Interviewer: What surface of the target does the binder cover?

Designer: A patch of helix, loop and strand on a heavy-metal-associated domain-containing protein from Bacteroidota. The binder is an antibody Fv. All structures and binding changes here are computed, not measured in a laboratory.

Interviewer: The target sequence is: MKKNQVITAILLLIFSSLALNAQEKNKKELQTVKFETSIDCENCVNTIMKNVPFEKGVKDVKCDLTTKEVSIKYQEDKTSPEKLKRSIEKLGYTASEIKEKKKEEGSPQGKRQ

The starting antibody is: VH: QVQLQESGPGLVKPSETLSLTCTVSGFSISDSDLHWVRQAPGKGLEWLGVIDSDGDDLYNTPFTSRLTISVDTSKNQFSLKLSSVTAADTAVYYCARAERGPFYHWGQGTLVTVSS VL: EIVLTQSPDFQSVTPKEKVTITCRASQSVEVLLHWYQQKPDQSPKLLIKHASELLSGIPSRFSGSGSGTDFTLTINSLEAEDAATYYCQQRLDRIATFGQGTKLEIK

This is the structural model for those sequences.
Amino acid sequence: MKKNQVITAILLLIFSSLALNAQEKNKKELQTVKFETSIDCENCVNTIMKNVPFEKGVKDVKCDLTTKEVSIKYQEDKTSPEKLKRSIEKLGYTASEIKEKKKEEGSPQGKRQ
Amino acid sequence: QVQLQESGPGLVKPSETLSLTCTVSGFSISDSDLHWVRQAPGKGLEWLGVIDSDGDDLYNTPFTSRLTISVDTSKNQFSLKLSSVTAADTAVYYCARAERGPFYHWGQGTLVTVSS
Amino acid sequence: EIVLTQSPDFQSVTPKEKVTITCRASQSVEVLLHWYQQKPDQSPKLLIKHASELLSGIPSRFSGSGSGTDFTLTINSLEAEDAATYYCQQRLDRIATFGQGTKLEIK
């Protein structure tokens, strides 16, 4: 392999690695937590969306009025499910963390706590 | 009263690094995110990125490899560095303040021209 | 990535008329859509936050509506001073996206 071809290949590998590192600059270690909440209207969703996405470490928030769930993606070194639960509660809503397993789910009946 | 002021060279040569500083006053830097936005002549607003007082930065995807935003809380200053510039980077550069929601306060903007 | 598309790009308008500008998001942004006015050689100025909340000091002839993907900025009785470029902005989180802008000129 000619010296120029080796240098070119090394430069391409270096550029590819730098591009991948740049893409990862905005995507740090993310975790997802879901809460069963007392949200029941569009104003509730609006209140959540005006506040929770701006908490330290929060990267994405989804609200589902049908299931009353709030799903949050966050950086584990910046916040936690407990802090996020409190943030929802400070807005006036109940929040209970949903712990999901990858295995089969249990009873089809919902349970309240 | 809230003030943001951009400063830096108005002319930058192609392939060099564009460097700007935003000096802020009249608000608690710990309560706010600082954003950088640019506007090419005759064009629309383009969001570049954000940083908070803890140095937690986030960039618009096309700029992640060339753009660095930093903060010096002791000087109430935020900085922007954009490497490997071309004529396409000619724009008015704004810094803007947000806490949550929209950008309430904007600097006056500074024109940076990329030309030989 | 969220794209905001404004309509129209440009409109020549007569004072006292009602003007409507639209902004369509490629995916739901809830009510986290904001409107800015930019006059020539000036920085953008916030007019409306959260789709419909008018900022203090902004004339009541300005109003906003919408949620999800379709949003409207209305000027109910245009004044000559309203000649400017208007931008919508979404902020679901710390990321911001601007529409391409709508320029209003006075006939």

Numbering runs sequentially along each chain, not by an antibody scheme. Each mutant is compared with the reference, the best design so far. What happens with heavy-chain Arg100→Met?

Designer: This CDR-H3 arginine hydrogen-bonds to the target's Asn51, including its backbone, lies against Phe54 and forms a salt bridge with Glu55. The replacement is predicted to be strongly deleterious. No reliable bound arrangement emerges, but methionine has neither the charge nor the hydrogen-bond donors, which may explain the loss.

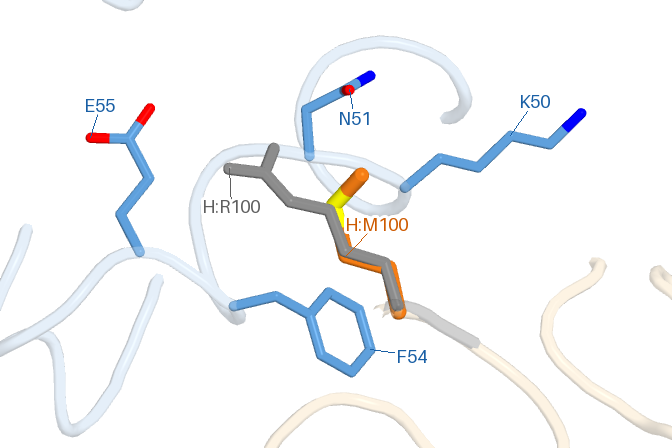
Heavy-chain Arg100→Met, with the old side chain gray, the new one orange, and target Lys50, Asn51, Phe54 and Glu55 blue. Each close-up shows one of several predicted models, with close polar atoms joined by dashes; the discussion ignores those that don't recur across predictions.

Interviewer: And heavy-chain Asp54→Tyr?

Designer: Asp54, in CDR-H2, makes a salt bridge with the target's Lys56. The prediction is again strongly deleterious, and the antibody's placement is uncertain. Trading a small acid for a bulky, uncharged ring presumably forfeits that pairing.

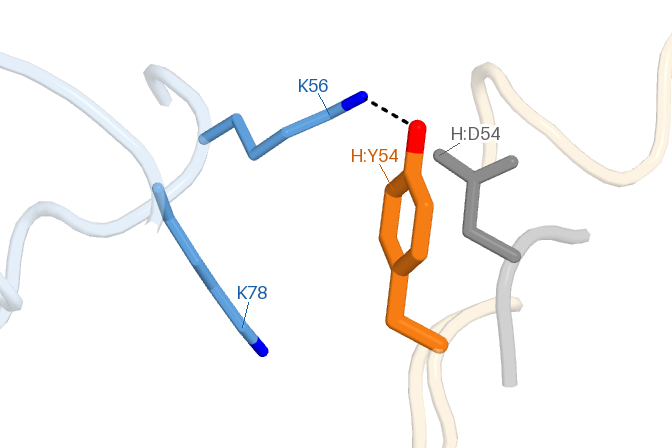
Heavy-chain Asp54→Tyr, with target Lys56 and Lys78.

Interviewer: What about light-chain Leu92→Phe?

Designer: This CDR-L3 leucine only grazes the target's Met49 and Pro53. The change is predicted to be neutral, so the starting design remains the reference. Phenylalanine rests against Met49, but that packing apparently adds little.

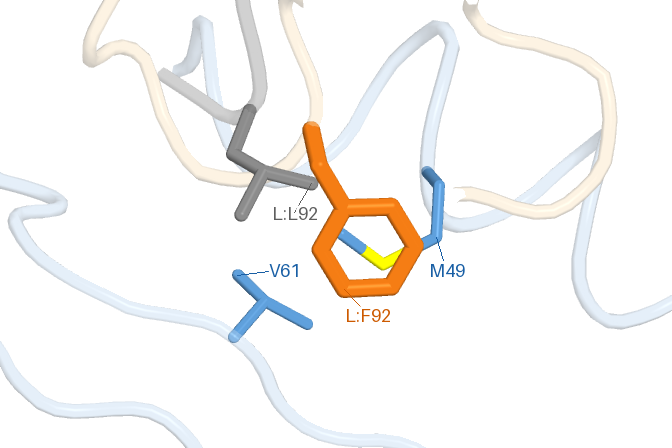
Light-chain Leu92→Phe, with target Met49 and Val61.

Interviewer: How does heavy-chain Gly101→Pro fare?

Designer: Gly101, in CDR-H3, lightly brushes the target's Phe54. Proline is predicted to be deleterious. The complex is too uncertain to read contacts from, though proline's ring could restrict the loop's shape or crowd a tight space.

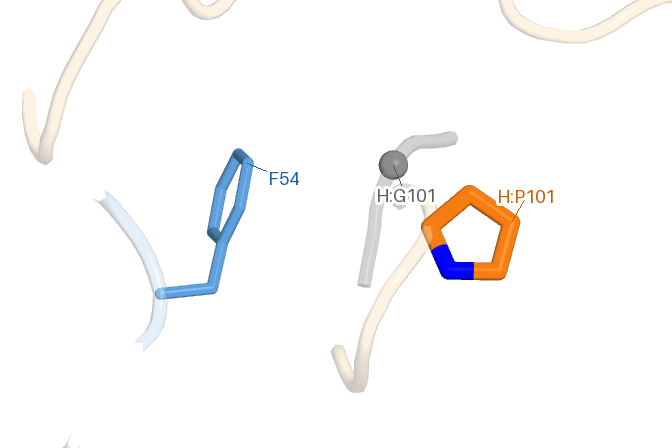
Heavy-chain Gly101→Pro, with target Phe54.

Interviewer: What does light-chain Asp93→Ser do?

Designer: Asp93, in CDR-L3, has marginal contact with the target's Pro53, Phe54 and Lys59. Serine is predicted to be beneficial, and this mutant becomes the reference. Its own contacts stay just as faint, but heavy-chain Asp56 now meets target Lys78, and light-chain Arg91 settles against target Phe54. The benefit may be indirect, through a shift in how the loops sit.

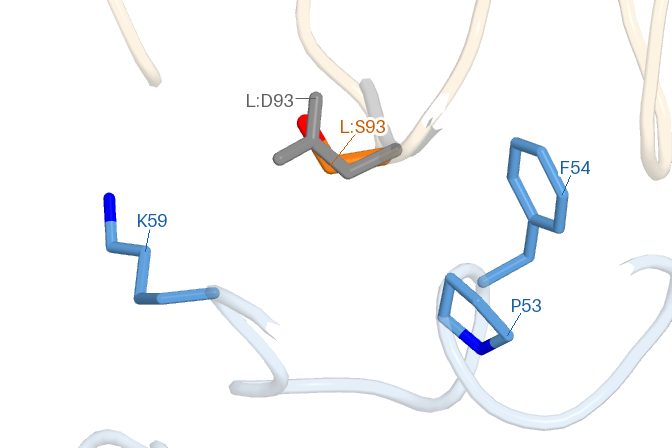
Light-chain Asp93→Ser, with target Pro53, Phe54 and Lys59.

Interviewer: On that background, what about heavy-chain Arg100→His?

Designer: The arginine still engages the target's Asn51, Phe54 and Glu55. The predicted effect is deleterious. Histidine touches Asn51 and Phe54 and keeps a hydrogen bond to Asn51, but loses the backbone bond and the salt bridge. It is probably too short and too rarely charged to substitute.

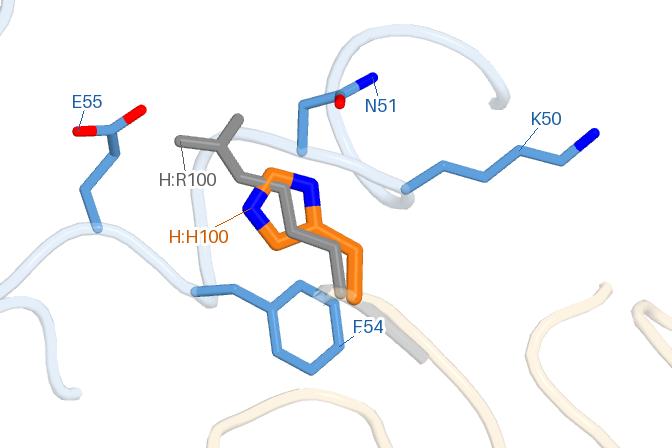
Heavy-chain Arg100→His, with target Lys50, Asn51, Phe54 and Glu55.

Interviewer: And heavy-chain Gly101→Tyr?

Designer: The glycine just skims the target's Phe54. Tyrosine comes out as strongly deleterious in the prediction, with no dependable picture of the complex. Together with proline, this suggests that the loop needs glycine's small size or backbone freedom.

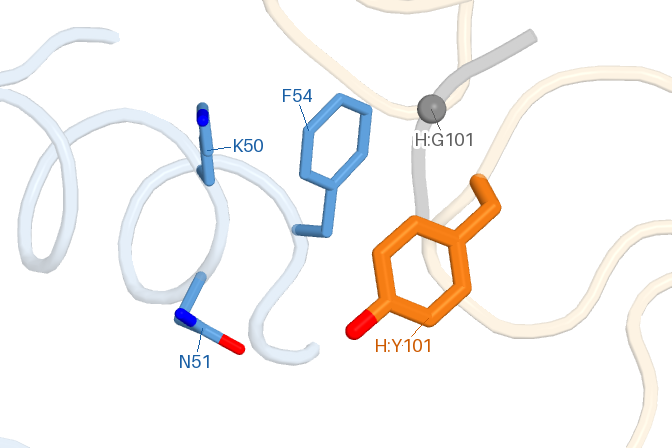
Heavy-chain Gly101→Tyr, with target Lys50, Asn51 and Phe54.

Interviewer: What happens with heavy-chain Arg100→Gln?

Designer: An amide replaces the group that bonds to the target's Asn51 and Glu55 beside Phe54. This is predicted to be deleterious. Glutamine retains only the Phe54 packing. Heavy-chain Tyr59 gains contact with target Lys25 and Asn26, and heavy-chain Leu67 with Lys25, but these seemingly cannot make up for the lost polar bonds.

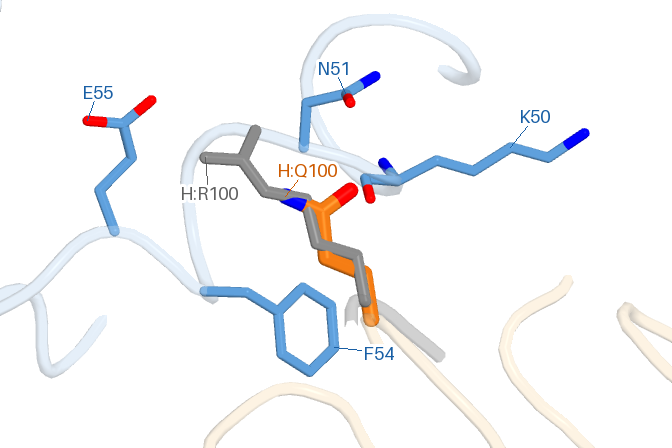
Heavy-chain Arg100→Gln, with target Lys50, Asn51, Phe54 and Glu55.

Interviewer: And heavy-chain Arg100→Gly?

Designer: That removes the side chain reaching the target's Asn51, Phe54 and Glu55. It too is predicted to be deleterious. Glycine scarcely reaches Phe54. Heavy-chain Asp56 leaves target Lys78 to pair with Lys59, which light-chain Arg94 also approaches despite their like charges. The missing arginine bonds are the likely cause, though the contacts don't explain why methionine, on the starting background, costs more.

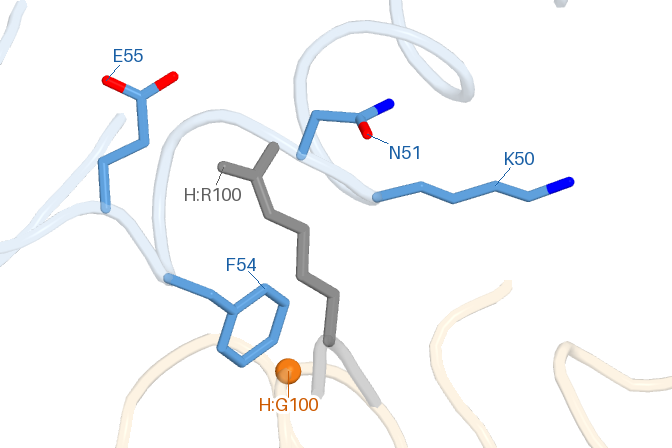
Heavy-chain Arg100→Gly, with target Lys50, Asn51, Phe54 and Glu55.

Interviewer: How about light-chain Leu92→Lys?

Designer: The leucine sits at the fringe of the target's Met49 and Pro53. Lysine is neutral by prediction and is not kept. It leans on Met49, while light-chain Arg91 loses its contact with target Phe54. With aromatic and charged side chains both tolerated, this position looks permissive.

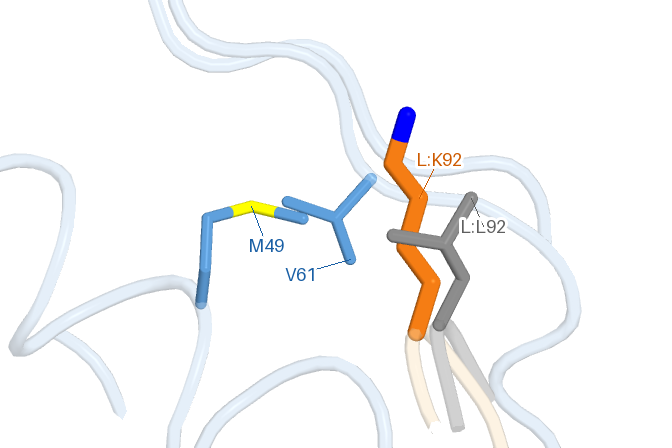
Light-chain Leu92→Lys, with target Met49 and Val61.

Interviewer: What does heavy-chain Asp54→Pro do?

Designer: In the reference, Asp54 lies against the target's Lys56 and pairs with its charge. The replacement is predicted to be deleterious. Proline makes only glancing contact with Lys56, so, as with tyrosine, losing the acid is a plausible cause.

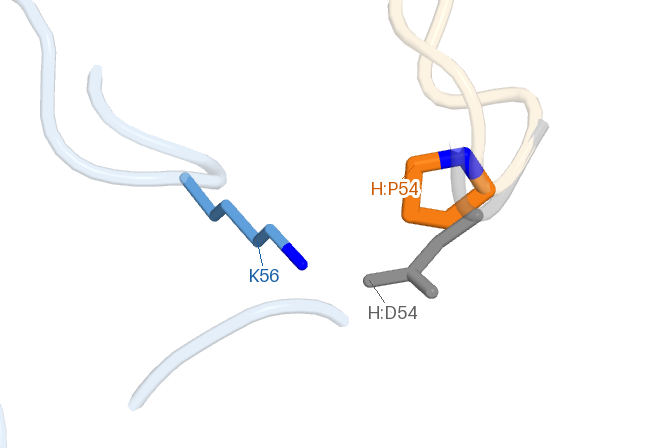
Heavy-chain Asp54→Pro, with target Lys56.

Interviewer: And heavy-chain Leu58→Asp?

Designer: In the reference, this CDR-H2 leucine rests against the target's Lys59. Aspartate is predicted to be strongly beneficial and joins light-chain Ser93 in the new reference. It forms a salt bridge with Lys59, as does heavy-chain Asp56, which leaves target Lys78. An acidic cluster probably suits the lysine's charged tip better than a hydrocarbon does, even though the positive light-chain Arg94 now lies near it too.

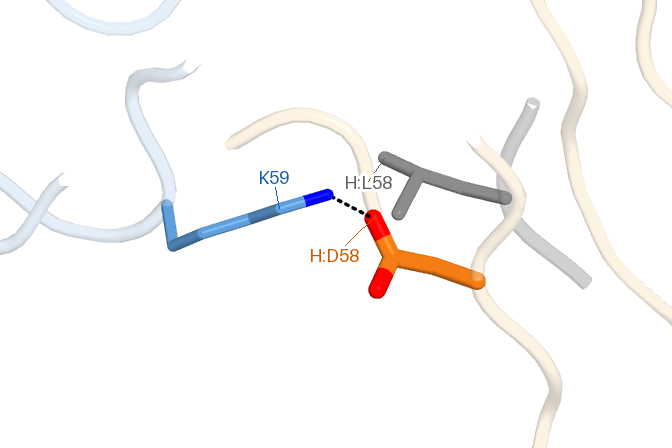
Heavy-chain Leu58→Asp, with target Lys59.

Interviewer: What about light-chain Glu30→Asp?

Designer: This CDR-L1 glutamate now only brushes the target's Val45 and Met49. Shortening it is predicted to be neutral, and the reference stands. Aspartate grazes those residues and Asn46. The same charge and similarly faint contacts presumably leave little changed.

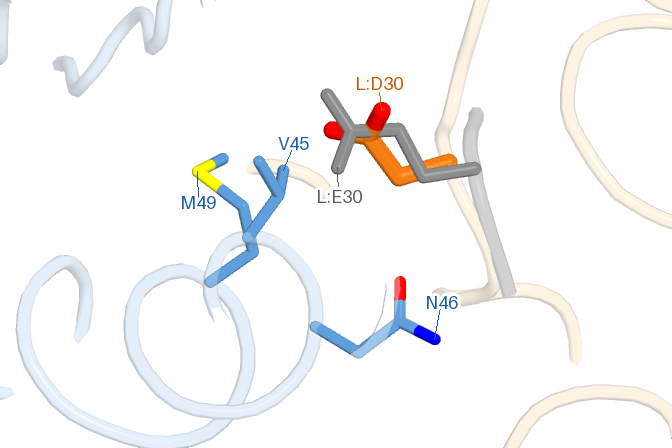
Light-chain Glu30→Asp, with target Val45, Asn46 and Met49.

Interviewer: And light-chain Glu30→Arg?

Designer: This reverses the charge at the same spot beside the target's Val45 and Met49. The predicted effect is beneficial, making this mutant the reference. Arginine forms a salt bridge with target Glu42, lies along Val45 and hydrogen-bonds to the backbone of Cys63. Its reach and positive charge likely supply what neither acid can, although heavy-chain Arg100 gives up a hydrogen bond to target Asn51.

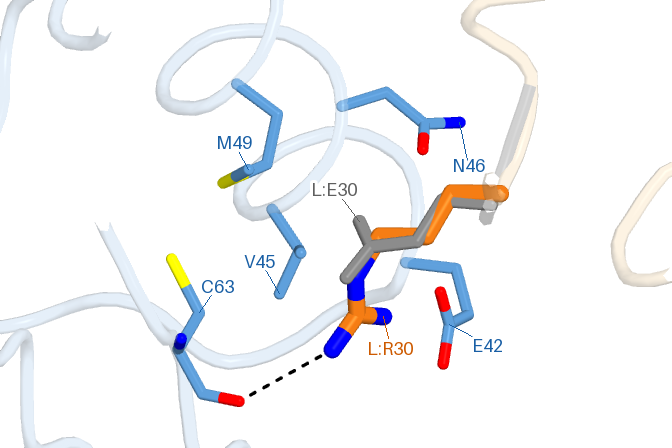
Light-chain Glu30→Arg, with target Glu42, Val45, Asn46, Met49 and Cys63.

Interviewer: How does heavy-chain Ser30→Asp fare?

Designer: Ser30, in CDR-H1, hardly reaches the target's Lys56. The replacement is predicted to be neutral and is not carried forward. Aspartate stays in marginal contact and forms no salt bridge, suggesting that an opposite charge needs suitable geometry to help.

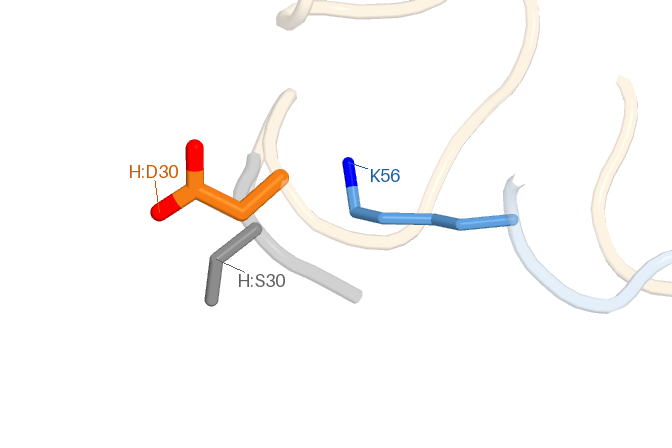
Heavy-chain Ser30→Asp, with target Lys56.

Interviewer: Which design comes out best overall?

Designer: The one combining heavy-chain Leu58→Asp with light-chain Glu30→Arg/Asp93→Ser. Together these are predicted to be strongly beneficial relative to the start, with a confidently modelled interface. Its sequence is: VH: QVQLQESGPGLVKPSETLSLTCTVSGFSISDSDLHWVRQAPGKGLEWLGVIDSDGDDDYNTPFTSRLTISVDTSKNQFSLKLSSVTAADTAVYYCARAERGPFYHWGQGTLVTVSS VL: EIVLTQSPDFQSVTPKEKVTITCRASQSVRVLLHWYQQKPDQSPKLLIKHASELLSGIPSRFSGSGSGTDFTLTINSLEAEDAATYYCQQRLSRIATFGQGTKLEIK

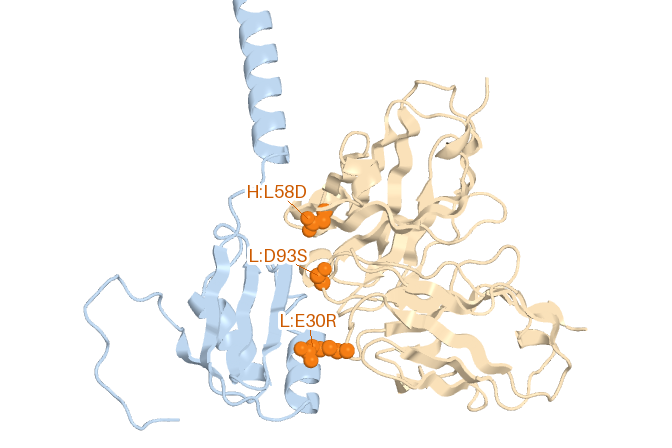
The whole final complex, with the target pale blue, the binder pale orange and the side chains that differ from the start as orange spheres.

Interviewer: So what does this target want from a binder?

Designer: The predictions favor well-placed complementary charges. Heavy-chain Asp54 pairs with target Lys56, supported by a hydrogen bond from heavy-chain Ser53, while heavy-chain Asp56 and Asp58 pair with target Lys59. Arginine suits heavy-chain position 100, reaching target Glu55 and the Asn51 backbone, and light-chain position 30, reaching target Glu42 and the Cys63 backbone. Serine is preferred to aspartate at light-chain position 93.

Other light-chain residues complete the modelled interface, though no mutant tests them. Val31 and Leu32 cover the target helix at Asn46, Met49 and Lys50, light-chain His50 and Glu53 meet that same lysine, and light-chain Arg91 rests on target Phe54.

The predictions argue against replacing heavy-chain Arg100, removing the acid at heavy-chain Asp54, or putting a rigid or bulky residue in place of heavy-chain Gly101. They show little to gain from the replacements at the fringe, at light-chain Leu92 and heavy-chain Ser30.